Fitting a minibinder to an archaeal DUF1922 protein

The DUF1922 domain-containing protein from Archaea offers a chemically mixed site. Nonpolar side chains lie among charged ones, on short strands and long loops, so a binder must cover the greasy patches without stranding polar groups away from water. The structures and binding effects described here all came from computation, not from measurement.

The target sequence: MAEGRPRLRGYVCTVCGKKVWAMRRPTICPACESVGVFRKTDDYRIACERKECKHNVGGQYCKLKSPGIEGDRCSDFEPRKP

The starting minibinder, of 88 residues: QSYFSLSDKKIKELVKQHLASGKKPLIIRLDGKLFDVQRDREDGNNVYLYIYWYENGKFNSAYVLYDKKTDKLEILARLGDYLNPFNQ

Predicted starting complex, target first:
Amino acid sequence: MAEGRPRLRGYVCTVCGKKVWAMRRPTICPACESVGVFRKTDDYRIACERKECKHNVGGQYCKLKSPGIEGDRCSDFEPRKP
Amino acid sequence: QSYFSLSDKKIKELVKQHLASGKKPLIIRLDGKLFDVQRDREDGNNVYLYIYWYENGKFNSAYVLYDKKTDKLEILARLGDYLNPFNQ
């Protein structure tokens, strides 16, 4: 649909190893305050308890690495069939 | 119910400080918290921004739309305890 719809993804601070899940690369690391030090990473699991979603694993995490967000909810939610 | 550590009023204040400063990005320290304000794009009077802050061991973010003409703020997306996998 609309270009620029925010998506979550993991970033890791290349200085101190802090991992964050953000919608755009952060400018400054919140743990060490280094500037311009984040890289994209897929080494994370997105916690999600919505076991009714087809992307959900055991009520614990999402299979997707970069789900979309609309408001305060996931825009990639898809109901699981019985 | 509001689960945000920041009010919509405070978020609007950060956006307006960013716009007045002319910086991109803008790092603001307020009440002992570090805010990272980044302009994503601007479409006429509509400014789209990412705001990040770290509070009590938790990383928080919002994607917002600010209308410069009407001074209205809309939060288009937010990450809190419900959707933050790095929440400690």
């Amino acid at each position: 649909m609309a270009e620029g719809r925010p998506r979550l993804r993991g970033y890791v601070c290349t200085v101190c190893g802090k991992k964050v899940w953000a919608m755009r690369r952060p400018t400054i690391c919140p743990a060490c305050e280094s500037v311009g030090v984040f890289r994209k990473t897929d080494d994370y699991r997105i916690a999600c308890e919505r076991k009714e979603c087809k992307h959900n694993v055991g009520g614990q995490y999402c299979k997707l690495k970069s789900p979309g967000i609309e408001g305060d909810r996931c825009s990639d939610f898809e109901p699981r069939k019985p | 119910q509001s689960y945000f550590s920041l009010s919509d009023k405070k978020i609007k204040e950060l956006v307006k400080q960013h716009l007045a400063s002319g910086k991109k990005p803008l790092i603001i320290r307020l009440d002992g918290k570090l805010f990272d304000v980044q302009r994503d794009r601007e479409d006429g009077n509509n400014v789209y921004l990412y705001i990040y802050w770290y509070e009590n061991g938790k990383f928080n973010s919002a994607y917002v739309l600010y209308d410069k003409k009407t001074d209205k703020l809309e939060i288009l997306a937010r990450l809190g305890d419900y959707l933050n996998p790095f929440n400690q």

At the outset, the binder's sheet lay against target residues 20 to 33, while its later residues reached target P6, L8, I46, I69 and G71. Each variant was built on the best design so far, the baseline, and compared with it.

The first variant, Y82R/N84K, replaced a loop residue and a residue of the binder's sixth strand, neither in steady contact with the target. Predicted affinity rose, and this became the baseline. In a shifted pose, R82 packed against target W21 and I69 and hydrogen-bonded to the G71 backbone, while K84 bonded to target Q60. Their main chains paired with target A47 and R45, so the gain probably came from engaging an idle segment.

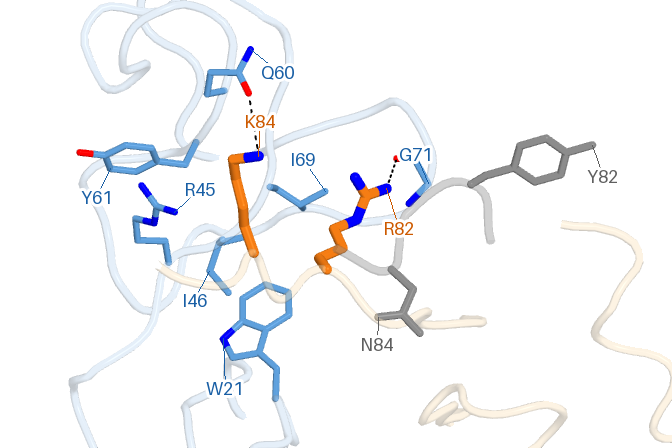
Y82R/N84K near target W21, R45, Q60, I69 and G71, with old side chains gray, new ones orange and target residues blue. Only one of the repeated predictions is pictured each time, with dashes for its possible hydrogen bonds; the text follows the consensus of the predictions, so the two can differ.

Y50F/G80P/F86I altered a third-strand tyrosine that touched target M23 and bonded to R24, a loop glycine without steady contacts, and a phenylalanine lying on target D43, Y44 and R45. Predicted affinity was essentially unchanged, and the baseline stayed. F50 lost the hydrogen bond, but P80 reached target I69 and I86 paired with the R45 backbone. Gains and losses may have cancelled.

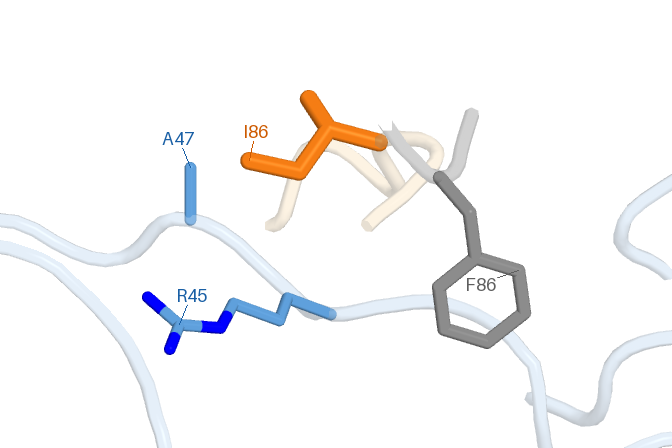
F86I beside target R45 and A47.

Y63E replaced a fourth-strand ring that rested on target R5 and M23. Computed binding went down sharply, and no reliable pose emerged. A short, charged side chain was probably a poor substitute for the ring's broad packing surface.

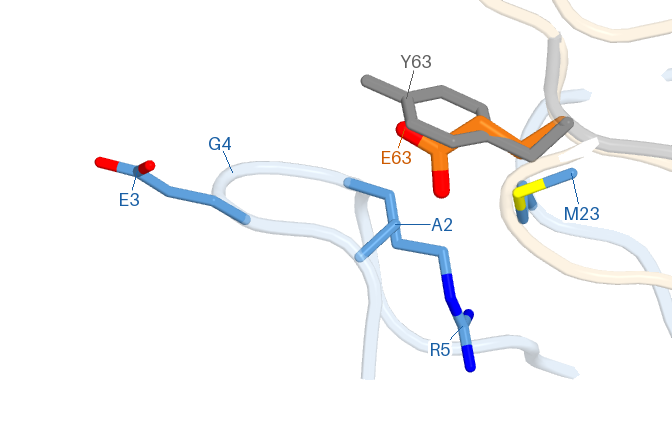
Y63E near target R5 and M23.

In I27E/Q38L/A62T, the old isoleucine had packed on target T27 and I28, the glutamine had bonded to the target R25 backbone, and the alanine had grazed target M23. The variant ranked far lower, with no dependable placement on the target. Charging a nonpolar contact and removing a hydrogen-bonding amide were both plausible causes.

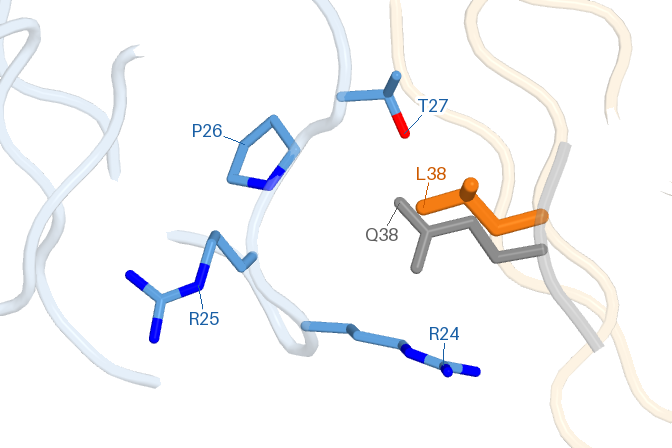
Q38L beside target R24, R25, P26 and T27.

F59Y/F86M changed two phenylalanines, one in the fourth strand against target V20 and A22, the other against target residues 43 to 45. The predicted effect was strongly negative, leaving the pose uncertain. The added hydroxyl may have suited the nonpolar patch badly, although the methionine could also have been responsible.

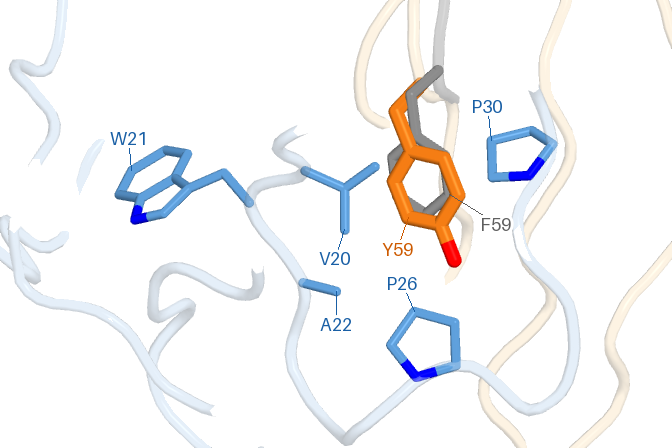
F59Y near target V20, A22, P26 and P30.

Q38W/F59W/R82Y removed the amide bonded to target R25, the phenyl ring on V20 and A22, and the arginine reaching W21, I69 and G71. Predicted affinity fell steeply. W38 packed on target R24 without the old hydrogen bond, W59 traded A22 for P26, and Y82 lost the bond to G71. Added bulk apparently did not repay the lost polar contacts.

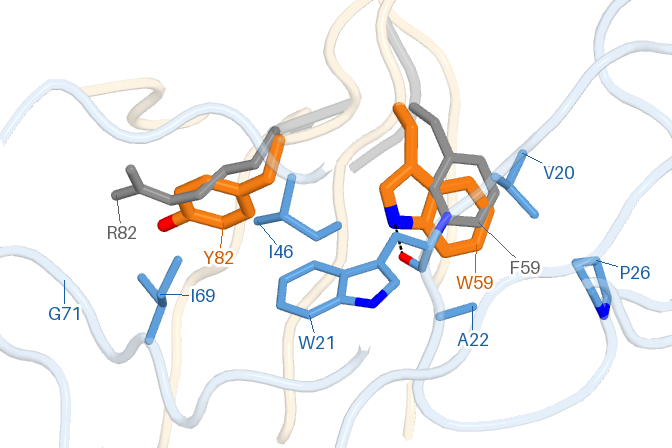
R82Y and F59W with target V20, W21, A22, P26, I69 and G71.

I27P/R82Y/K84P replaced the isoleucine on target T27 and I28, along with the arginine and lysine that paired with target A47 and R45. This variant ranked lower. The pose moved, P27 kept only I28, Y82 scarcely reached A47, and P84 had no lasting contact. Proline lacks a backbone NH, which may have disrupted strand pairing.

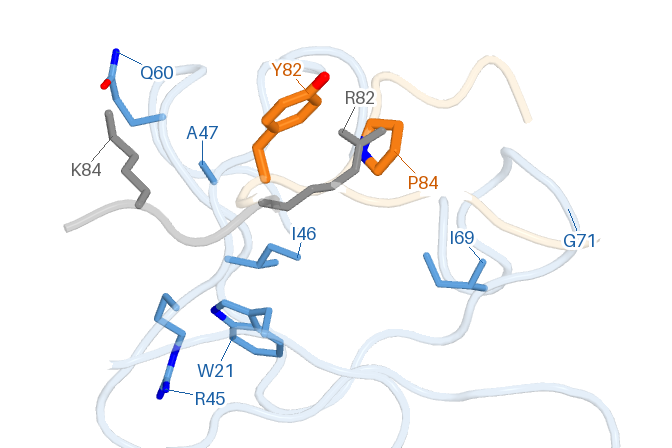
R82Y and K84P near target W21, R45, A47 and Q60.

D36L/Q38S/F59H changed the second-strand residues that hydrogen-bonded to target T27 and R25, plus the ring on V20 and A22. Computed binding dropped a long way, and the complex could not be modelled with confidence. Leucine cannot make aspartate's bonds, serine has less reach than glutamine, and histidine is more polar than phenylalanine; any of these could have mattered.

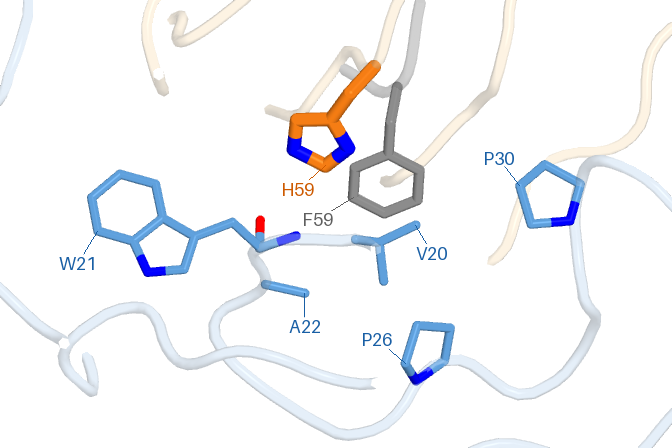
F59H near target V20, A22, P26 and P30.

I27Q/R82I exchanged the first-strand contact with target T27 and I28 and the loop contact with W21, I69 and G71. Predicted affinity was much lower, with no trustworthy pose. Every variant lacking I27 had now lost ground, suggesting a need for its nonpolar bulk, though none changed it alone.

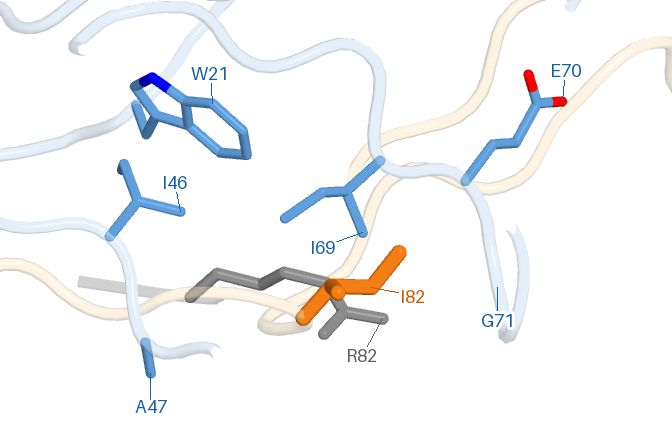
R82I near target W21, A47, I69 and G71.

K84V replaced only the lysine that paired with target R45, packed on R45 and A47, and bonded to Q60. The predicted effect was negative. The binder shifted, and V84 held no steady contact. Valine can form backbone hydrogen bonds, so their loss suggested that lysine's long side chain had helped seat the strand.

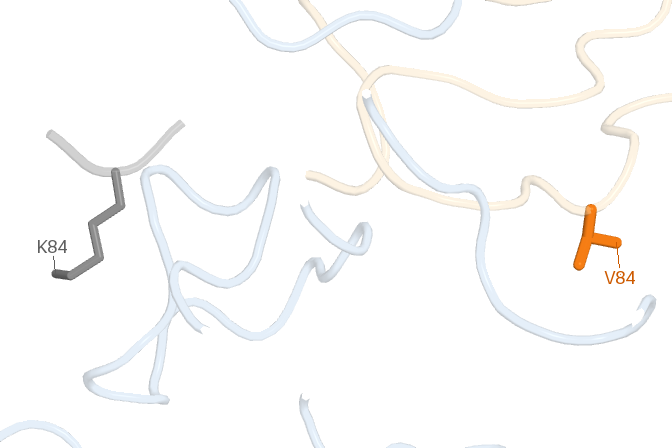
K84V, with no target residue near enough to be drawn.

G80P/R82Y/F86I changed the uncommitted glycine, the arginine on target W21, I69 and G71, and the ring on target residues 43 to 45. Computed binding went up, making this the new baseline. The pose shifted: P80 lay against target I69, D72 and R73, and I86 paired with the R45 backbone. Y82 paired with target E49, packed on R50 and C74, and bonded to the C74 backbone. All three replacements had appeared in earlier variants without a gain, so their value probably depended on context, perhaps with proline stiffening the loop to position the tyrosine.

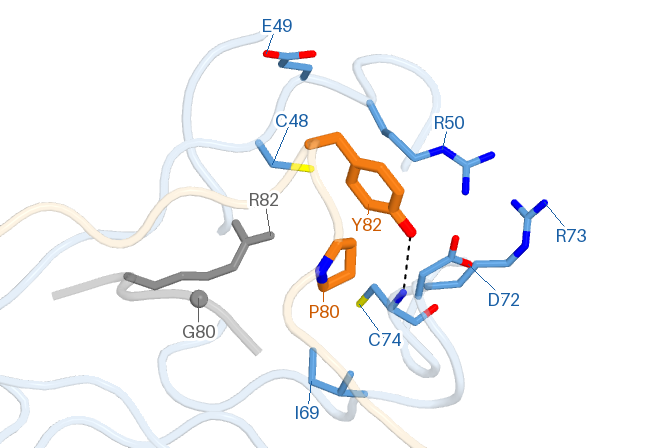
R82Y and G80P with target E49, R50, I69, D72, R73 and C74.

P85E replaced a sixth-strand proline resting on target W21. The variant ranked far lower. E85 merely brushed target K19, and binder Y82 lost its hold on target E49. The proline probably supplied both a nonpolar face for the indole and a backbone shape that placed its neighbors.

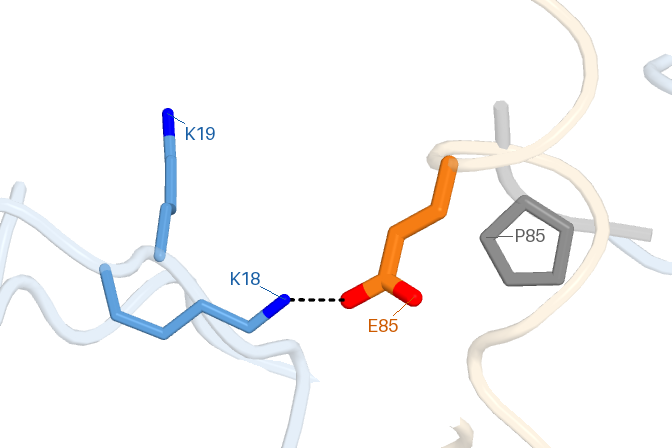
P85E near target K18 and K19.

R78K altered a loop residue that paired with the target G71 backbone and packed on D72. Predicted affinity stayed about level, and the baseline was retained. Lysine kept both contacts, suggesting that either long, basic side chain could serve.

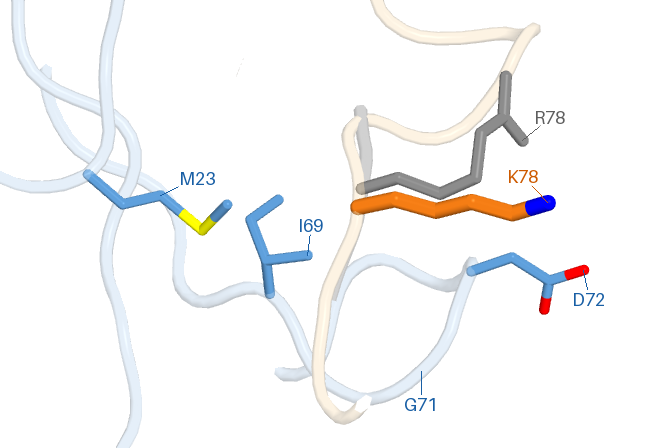
R78K beside target I69, G71 and D72.

Y82W enlarged the ring that lay on target E49, R50 and C74 and bonded to the C74 backbone. Predicted affinity fell. Tryptophan packed on target C48, R50, R73 and C74, but the hydrogen bonds to E49 and C74 were gone. A larger surface seemingly could not replace them.

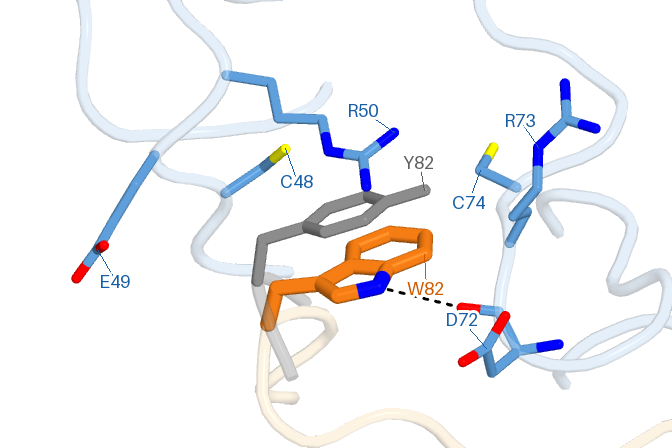
Y82W among target C48, E49, R50, R73 and C74.

R78K/P80A/P85A changed the arginine at target G71 and D72 and the prolines on target I69 and W21. The predicted effect was large and negative. In an altered pose, neither alanine kept a steady contact and K78 only grazed target E49. Since R78K alone had been neutral, the loss of one or both prolines was the likelier cause.

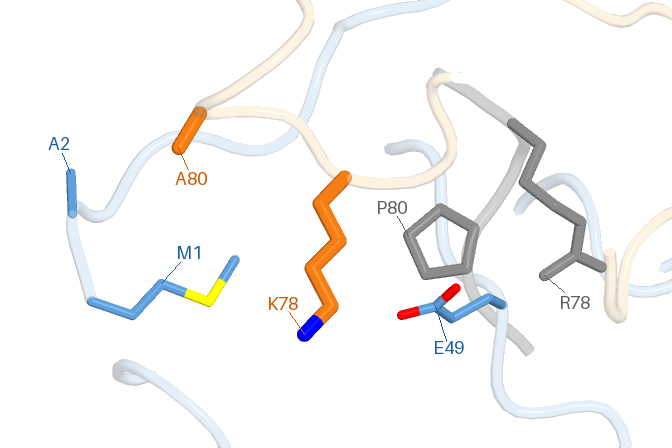
P80A and R78K with target M1, A2 and E49.

Y82L put an aliphatic side chain in place of the tyrosine anchored to target E49, R50 and C74. Computed binding went far down. Leucine touched only R50, and binder I86 lost its pairing with target R45, although new salt bridges formed elsewhere. In this pose, the site appeared to need both ring and hydroxyl.

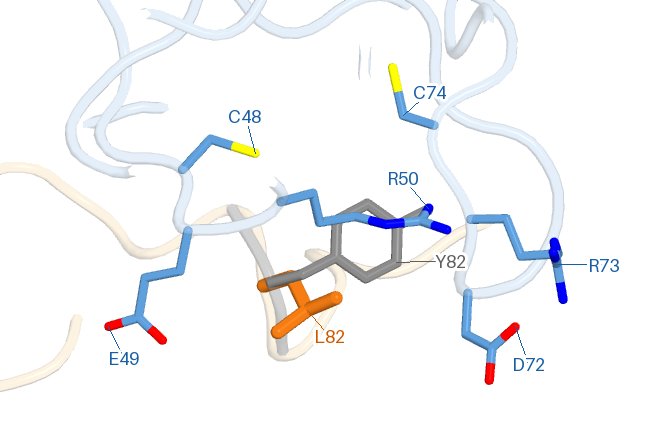
Y82L near target E49, R50 and C74.

Y50I/R78M replaced the ring on target M23 and R24 and the arginine at target G71 and D72. Predicted affinity was far lower. I50 kept both partners, while M78 kept the backbone bond but left D72. Losing a positive charge beside that aspartate, or an aromatic face, may have mattered, but these modest contact changes did not fully explain the drop.

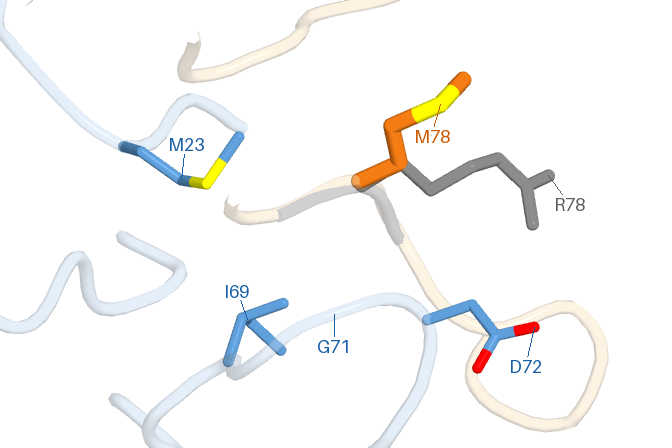
R78M near target I69, G71 and D72.

P80D/K84E/P85V changed the proline on target I69, D72 and R73, the lysine now paired with target A47, and the proline on W21. It ranked much lower. The pose shifted, leaving D80 without steady contact, E84 paired with target R45, and V85 on K19. The new acids may have been repelled by target D72 and E49, and both rigid prolines were gone.

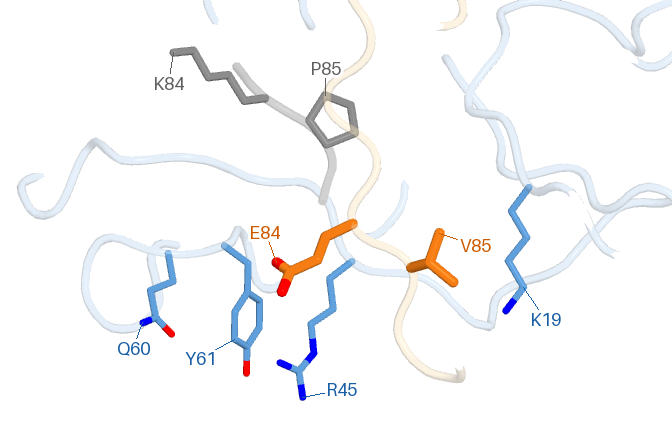
K84E and P85V near target K19, R45, Q60 and Y61.

Y52M replaced a third-strand tyrosine that packed on target A22, R24 and P26 and bonded to the R24 backbone. Predicted affinity rose, and the variant became the baseline. Methionine kept all three packing partners without the hydrogen bond, and binder F59 regained target A22. The flexible side chain may have let the sheet settle more snugly.

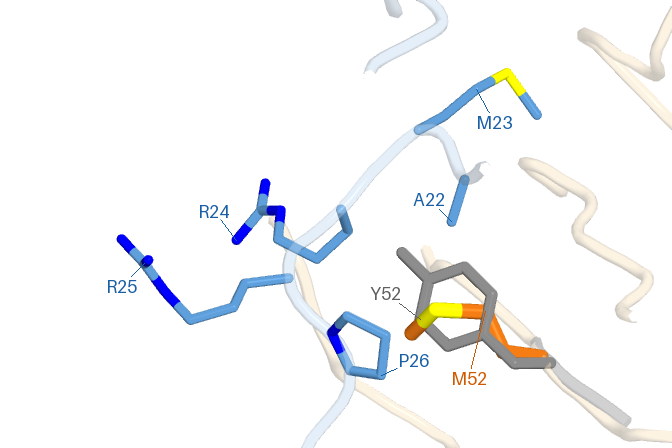
Y52M against target A22, R24 and P26.

This was the best design overall, carrying Y52M/G80P/N84K/F86I, with position 82 back at its original tyrosine. It ranked far higher than the start, and its predicted interface was confident.

The final sequence: QSYFSLSDKKIKELVKQHLASGKKPLIIRLDGKLFDVQRDREDGNNVYLYIMWYENGKFNSAYVLYDKKTDKLEILARLPDYLKPINQ

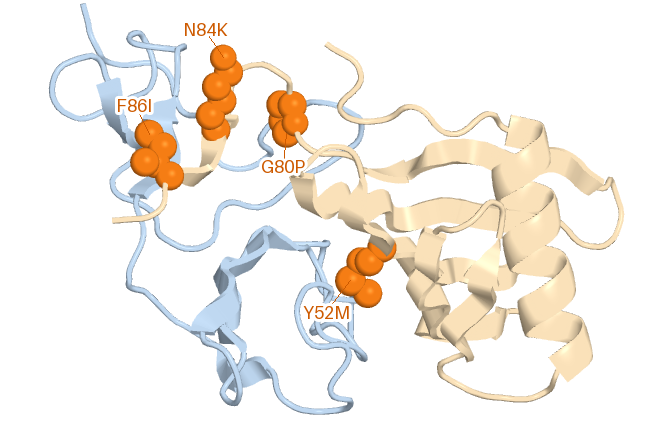
The final complex, with the target pale blue, the binder pale orange and side chains that differ from the start as orange spheres.

The predictions favor a binder that holds this target in two regions. On the binder's sheet, they favor nonpolar I27, M52 and F59 against target V20, A22, P26 and I28, aromatic residues at 50 and 63 near target M23 and P6, and D36 and Q38 hydrogen-bonding to target T27 and R25. Of these, only positions 52 and 63 were changed singly. Toward the binder's C-terminus, they favor a basic residue at 78 beside target D72, prolines at 80 and 85 on target I69 and W21, and tyrosine at 82 reaching target C74. K84 bridges to target E49, and the main chain at 82, 84 and 86 pairs with target E49, A47 and R45. The changes to avoid are acids at packing positions, loss of those two prolines, and replacements that shorten K84 or give up the hydrogen bonds of Y82.